Reshaping a minibinder for a bacterial antioxidant protein

Our starting design is a 77-residue minibinder that rests its first and third helices against the target, an alkyl hydroperoxide reductase subunit C/thiol specific antioxidant domain-containing protein from Chloroflexota. Every structure and binding outcome here is computed, and none is measured.

Target sequence: MSNTEQSHGPVLEAGQIIPAFTLPGADGMPHSPWDYKQRDHVVLLFAPGGASSEAHSLLRTYAQHYAEFREEQCALLAITPDPVLKNLQVQEELRLPFALLSDAQGKVVARYTQWDASTHELTPCIVLADRYSALYQRWLAPTIAGLPPVQELLDSLQYLNKLCTP

Starting design: GLSKEEQEEILRDGLKDFMREALKMGLKERIEYIKEGIELYSEISKFVNVDEQVIEDKKDFMEDRLEEVEAVYKAQQ

Predicted starting complex, target first:
């Protein structure tokens, strides 16, 4: 059993190519983690919707550290189960430097973490995939507070980059 | 010829251009435009050398947008 599956969720194994998807950003335009193949690693942030103060705090934290992710050649994509217009409001309010993607029906969310369609809730999840779209680490937690701090993500990313250089 | 990666980039950029145009349209015209786009992707899949998921992913995106626009249009009728 992988250490990335502390709570019940879909099976994703280290080294697996992450499921492809395309979702609309806050401007309605398509975004996909596969767009970064052979260029950047990618972090996917699956956050609860509904203007959760915890989700906003998570997004702000990653926004504050975004330059550090870019220095390590890593893109960020955040995904919520909210409609595009709600995500636009959040992206403008928080001035996010990365895309905030809408998965209003939970179709993509359900391939990466737990999804409860009756409550419209996802289990918070962070995915780090390398520049070949292969899963490096996934974290799930019942609440955002249970996710690793951003510095742990940056440490993991820096280690990943050391593995890719001579 | 174009590499697999170059063809994928063209399809990605094409979808962006397509959606940019679609979002300028009124709902009724947008519905027909998206239907045409889905048919186009079905037809060009025969002539490209890309991972099957790339084509299906883009079609799924367009189908989801179509359902959304159709629902809004119907609600306004």
């Amino acid at each position: 059993m992988s250490n990335t599956e502390q709570s019940h969720g879909p099976v994703l194994e280290a080294g697996q190519i992450i499921p492809a998807f395309t979702l609309p950003g806050a401007d309605g335009m398509p975004h996909s983690p596969w767009d970064y193949k052979q260029r950047d690693h990618v972090v996917l942030l699956f956050a609860p919707g509904g203007a959760s103060s915890e989700a906003h705090s998570l997004l702000r934290t990653y926004a504050q550290h975004y330059a550090e992710f870019r220095e390590e050649q890593c893109a960020l994509l955040a995904i919520t189960p909210d409609p595009v217009l709600k995500n636009l409001q959040v992206q403008e309010e928080l001035r996010l430097p990365f895309a905030l993607l809408s998965d209003a029906q939970g179709k993509v969310v359900a391939r990466y973490t737990q999804w409860d369609a009756s409550t419209h809730e996802l289990t918070p999840c962070i995915v780090l995939a390398d520049r070949y779209s292969a899963l490096y680490q996934r974290w799930l937690a019942p609440t955002i507070a249970g996710l690793p701090p951003v510095q742990e993500l940056l440490d993991s990313l820096q280690y990943l980059n050391k593995l890719c250089t001579p | 010829g174009l590499s697999k990666e170059e063809q994928e980039e063209i399809l990605r950029d094409g979808l962006k251009d397509f959606m940019r145009e679609a979002l300028k349209m009124g709902l009724k015209e947008r519905i027909e435009y998206i239907k045409e786009g889905i048919e186009l992707y079905s037809e060009i899949s025969k002539f490209v050398n890309v991972d099957e998921q790339v084509i299906e992913d883009k079609k799924d995106f367009m189908e989801d947008r179509l359902e959304e626009v159709e629902a809004v249009y119907k609600a306004q009728q």

The binder's first helix lies along target G28, M29 and P30 and forms a salt bridge to D35. Its third helix covers the target from A20 to P24 and reaches K107. We compare each mutant with the parent sequence, meaning the best design so far.

Binder E5 only grazes target Q38, while binder D57 lies against target F21 and hydrogen-bonds to T22. Do E5P and D57G make this a better or a worse binder?

Prediction: A worse binder. P5 settles against target Q38, but G57 gives up the T22 hydrogen bonds. Proline and glycine both tend to weaken helices, so either swap could contribute.

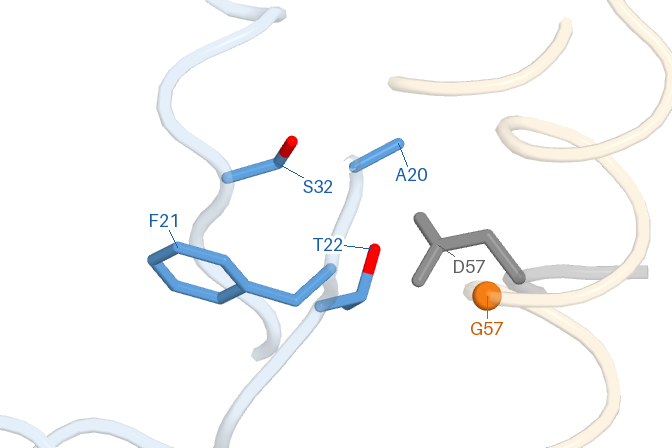
D57G beside target F21 and T22, with the old side chain gray, the new one orange and target residues blue. The close-ups each come from a single predicted structure, whose polar contacts are dashed; the discussion ignores those that don't recur across predictions.

Binder R12 forms the salt bridge to target D35 but sits near the like-charged target R39, and binder L23 touches target G28. Would binding be better or worse after R12Y and L23N?

Prediction: Better, and both swaps carry forward. Y12 nestles among target T22, P30, H31, S32, W34 and D35, hydrogen-bonding to D35 and the backbone of P30 and S32. N23 merely brushes target M29. The tyrosine's ring and hydroxyl plausibly explain the gain, though neither swap is tested alone.

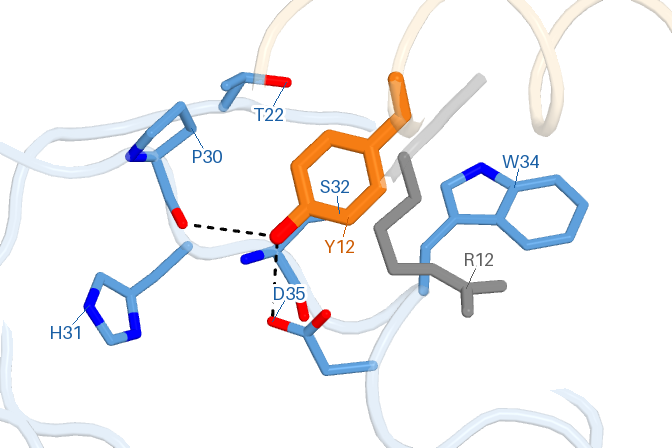
R12Y among target P30, S32, W34 and D35.

Binder E5 now touches target W34 and pairs with K37, while binder F61 covers target L23, P24, M29 and P30. Which binds more strongly, the mutant with E5S and F61L or the parent sequence?

Prediction: The parent sequence, by far. The mutant finds no reliable placement. Serine cannot keep the salt bridge, and leucine may underfill the nonpolar patch.

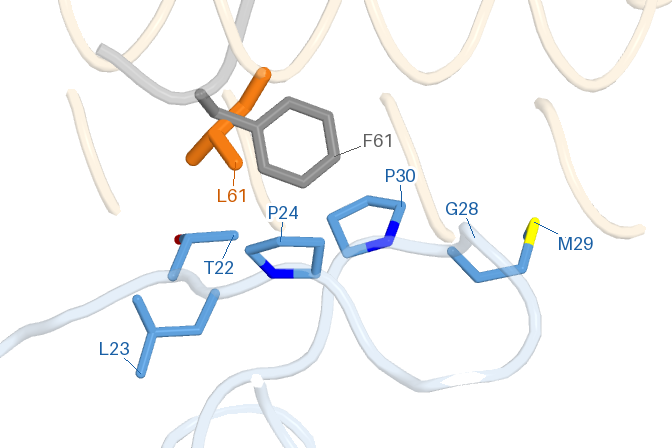
F61L near target L23, P24, M29 and P30.

Take binder E5 again, on target W34 and K37, along with binder Y12 and its hydrogen bonds. Is binding lower or higher after E5V and Y12H?

Prediction: Much lower. V5 still touches target W34 but loses the salt bridge, and H12 keeps only the bond to target D35. The shorter histidine probably cannot span the tyrosine's site.

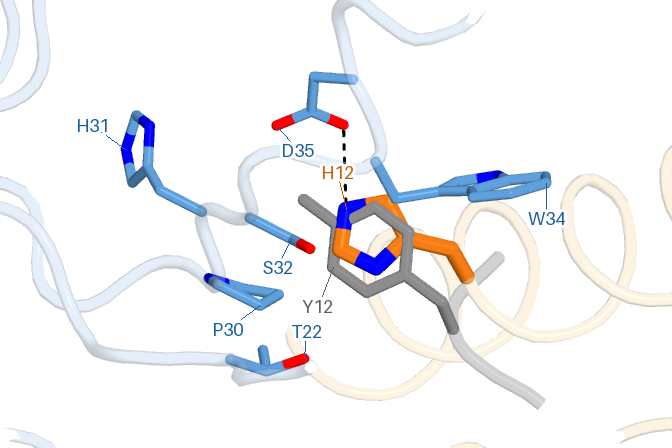
Y12H beside target P30, S32 and D35.

Suppose we keep the charge facing target K37 and an aromatic ring over target P24 and P30. How do E5D and F61W affect recognition?

Prediction: Recognition suffers badly. D5 loses the salt bridge, perhaps through shorter reach. W61 covers the old patch plus target T22, so touching more residues guarantees nothing; its bulk may disturb the fit.

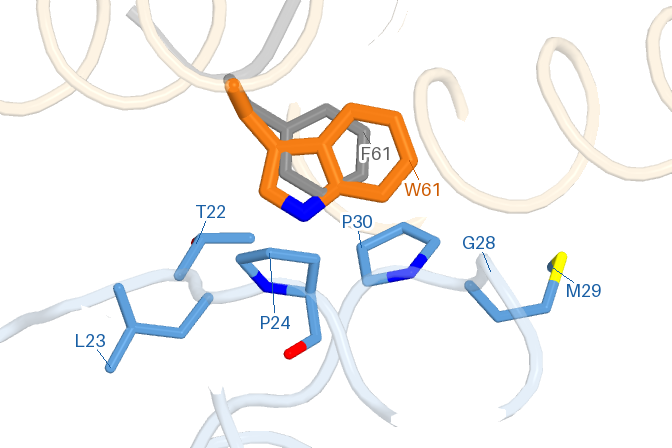
F61W over target T22, P24 and P30.

Binder E8 leans on target W34, and binder R20 scarcely reaches target M29. Would adopting E8P and R20V improve our hit?

Prediction: No, a large setback. V20 remains marginal, P8 makes no lasting contact, and binder E5 and E9 lose their respective holds on target K37 and W34. Proline probably distorts this stretch of helix.

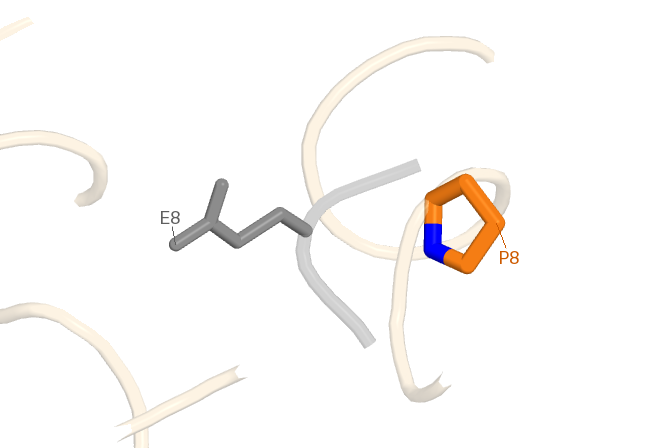
E8P, with the old binder laid onto the new pose and no target residue close enough to draw.

Binder E9 rests on target W34, and binder L15 on target P30. Do E9Y and L15D give us a better or a worse binder?

Prediction: A far worse binder, with no dependable pose. Burying a charged aspartate against a proline ring is a likely cost, although the bulky tyrosine may share the blame.

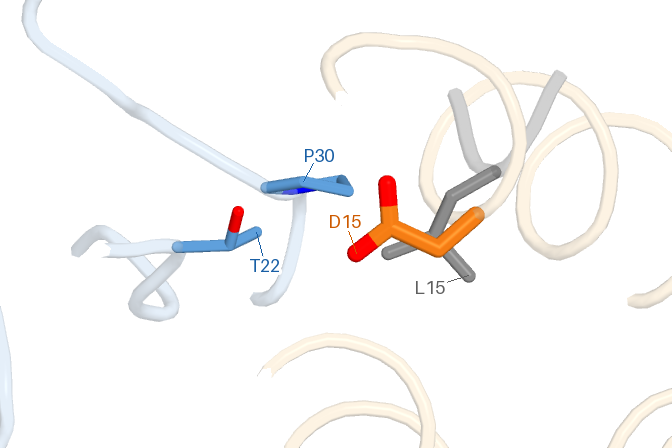
L15D near target T22 and P30, with the mutant laid onto the earlier design's pose.

Binder M19 and F61 both press against target M29 and P30. Would binding be better or worse after M19K and F61K?

Prediction: Far worse, and no convincing complex emerges. Lysine's charge prefers water, so it presumably makes a poor partner for this greasy surface.

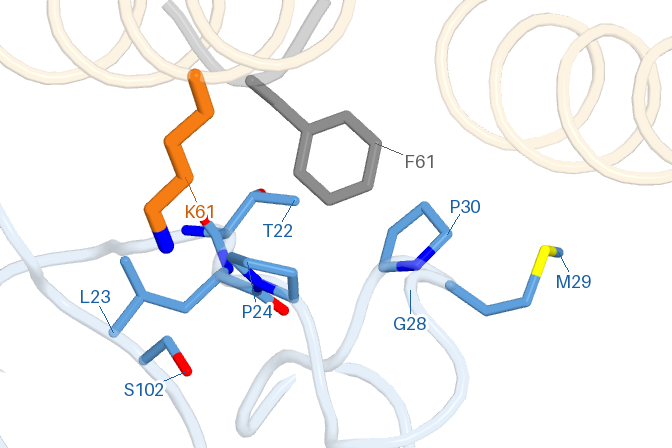
F61K near target P24, M29 and P30, with the mutant laid onto the earlier design's pose.

Binder E9 touches target W34, while binder K16 lies on target P30 and pairs with D35. Rank the mutant carrying E9Q and K16R against the parent sequence: which binds more strongly?

Prediction: The parent sequence. Q9 adds a hydrogen bond to target W34, and R16 reaches target M29 and bonds to the P30 backbone. The D35 salt bridge disappears, however, which may outweigh those additions.

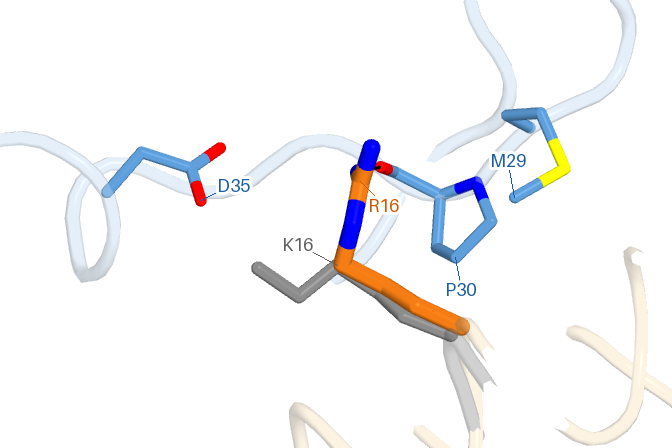
K16R beside target M29, P30 and D35.

Binder Y12 fills its site around target S32, and binder Q53 hydrogen-bonds to target R111. Is binding lower or higher after Y12R and Q53E?

Prediction: Much lower, with no trustworthy placement. Glutamate might seem a natural partner for target R111, but losing the tyrosine's network probably overwhelms any such benefit.

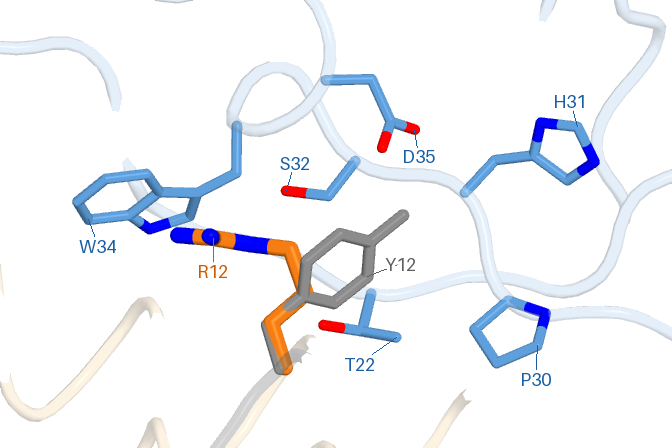
Y12R near target S32, W34 and D35, with the mutant laid onto the earlier design's pose.

Binder E9 sits against target W34, while binder N23 just skims target M29. What do E9D and N23T do to recognition?

Prediction: It looks essentially the same, so the parent sequence stays. D9 gains a hydrogen bond to target W34 and a salt bridge to K37, while T23 remains peripheral. Binder Y12 loses its grip on target P30 and H31, possibly cancelling the gain.

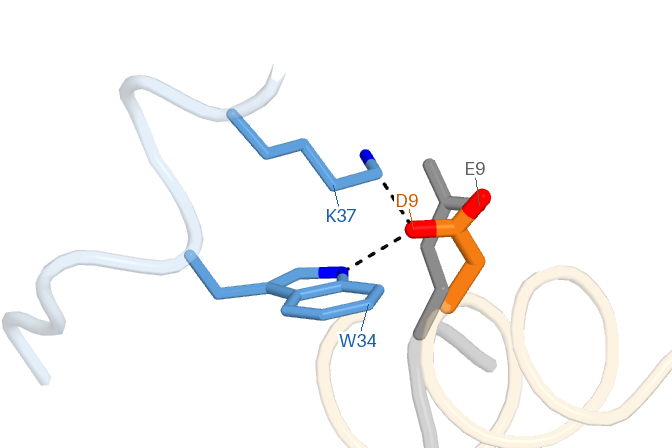
E9D beside target W34 and K37.

Binder Y12 bonds to the target backbone at P30 and S32, whereas binder R20 hardly meets target M29. Would Y12W and R20E improve our hit?

Prediction: No, a setback. E20 stays at the margin. W12 touches the same target residues and still bonds to D35, but the backbone hydrogen bonds vanish, suggesting that the hydroxyl supplies something aromatic bulk cannot.

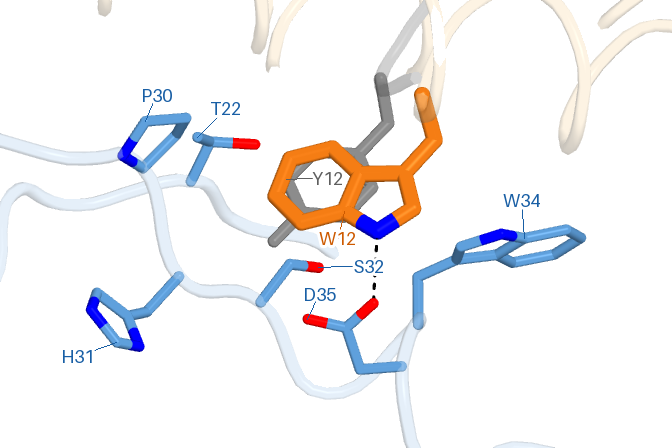
Y12W among target P30, S32, W34 and D35.

Binder E9 contacts target W34, and binder D64 currently has no consistent partner. Do E9D and D64Q make a better or a worse binder?

Prediction: A better binder, and both swaps join the parent sequence. D9 again engages target W34 and K37. Q64 fits against target P24 and A104 and hydrogen-bonds to the side chain and backbone of S102. Since E9D brings no net gain alongside N23T, the longer, neutral glutamine looks the likelier contributor, though it is never tested alone.

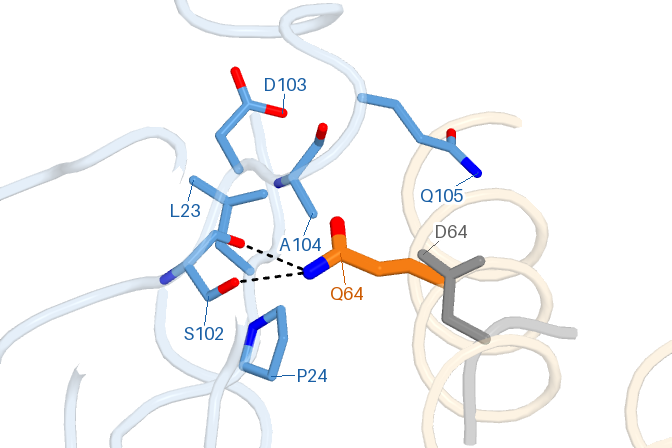
D64Q beside target P24, S102 and A104.

On the binder's second helix, Y33 and F47 make no lasting contact with the target. Would binding be better or worse after Y33F and F47Y?

Prediction: Neither; it should be similar, and we keep the parent sequence. The new rings also stay off the target, which probably explains the indifference.

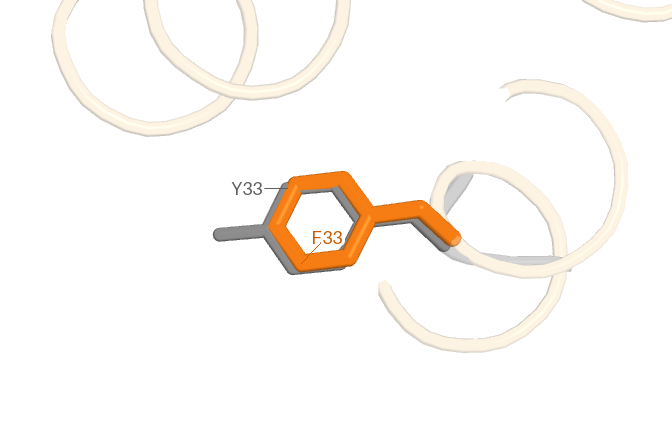
Y33F, with no target residue close enough to draw.

Binder S42, like Y33, lies outside the interface. Which binds more strongly, the mutant with Y33F and S42A or the parent sequence?

Prediction: Neither; they look equivalent, and the swaps are left behind. Neither new residue engages the target. Contacts with target A104 and Q105 drop away, apparently at little cost.

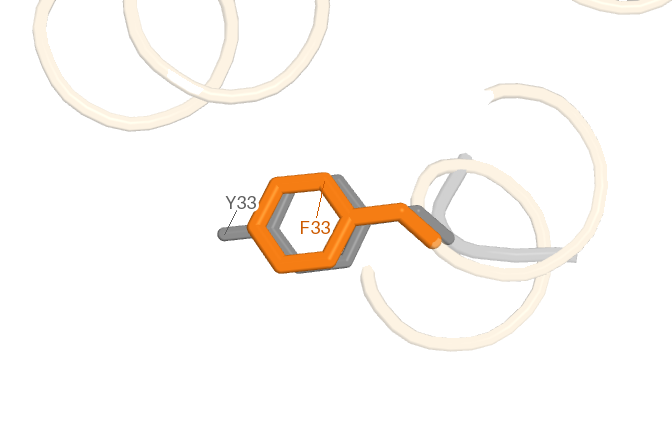
Y33F in this mutant, again with no target residue within drawing range.

Binder V54 has no regular partner, while binder K58 hydrogen-bonds to target T22. Is binding lower or higher after V54K and K58H?

Prediction: Essentially the same, so the parent sequence stands. K54 reaches target A20 and W34, and H58 touches target T22 without the hydrogen bond. Gains and losses may simply balance.

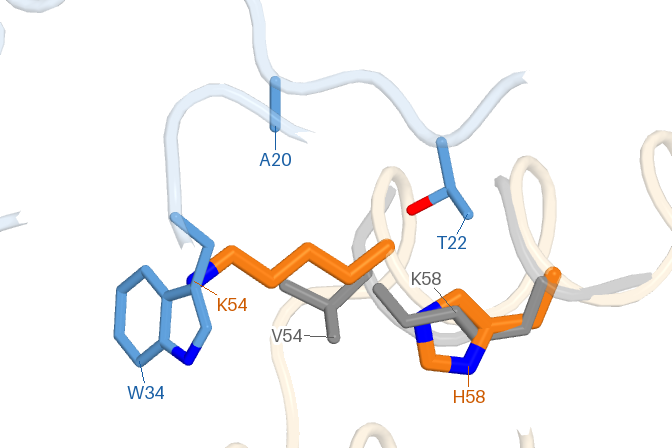
K58H and V54K near target A20, T22 and W34.

Binder Y12 hydrogen-bonds to target P30, S32 and D35, and binder N23 grazes target D27, G28 and M29. How do Y12R and N23L, which restore the starting residues, affect recognition?

Prediction: Recognition suffers greatly. Binder L23 regains target G28, but R12 touches only target D35, and the first helix loses contacts with target W34. The tyrosine probably helps hold its neighbours in place.

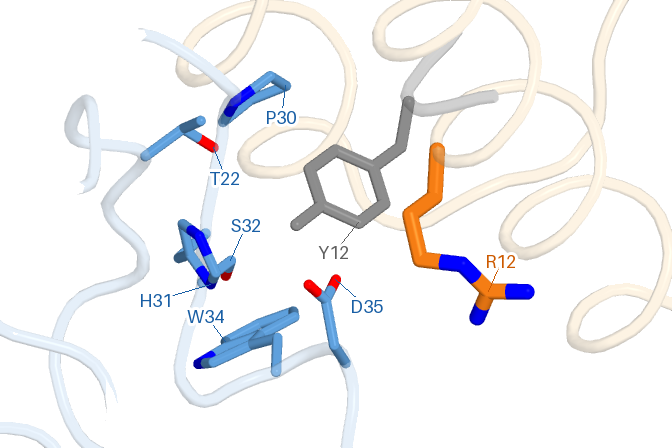
Y12R among target P30, S32, W34 and D35.

The best design therefore carries E9D, R12Y, L23N and D64Q. It is predicted to bind far better than the start, with a confidently modelled interface.

Final design: GLSKEEQEDILYDGLKDFMREANKMGLKERIEYIKEGIELYSEISKFVNVDEQVIEDKKDFMEQRLEEVEAVYKAQQ

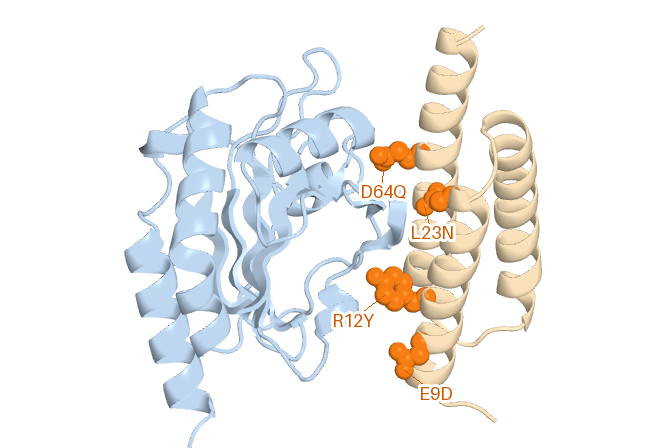
The final complex, with the target pale blue, the binder pale orange and the side chains changed from the start as orange spheres.

So what does this target want? On the binder's first helix, the predictions favor tyrosine at 12, whose ring fills the site beside target W34 and whose hydroxyl suits the nearby backbone groups and D35. They favor acidic binder residues at 5, 8 and 9 around target W34 and K37, and lysine at 16 opposite target D35. The target's nonpolar patch around P24, M29 and P30 suits hydrophobic partners, here binder L15, M19 and F61. On the third helix, aspartate at 57 meets target F21 and R111, and glutamine at 64 extends the interface to target S102.

Because the swaps come in pairs, the warnings are inferences. The predictions disfavor proline or glycine in the contacting helices, charges on the nonpolar patch, a smaller or larger side chain at binder 61, and every replacement tried for binder Y12. The conservative changes tried on the second helix appear to be tolerated but offer no predicted gain.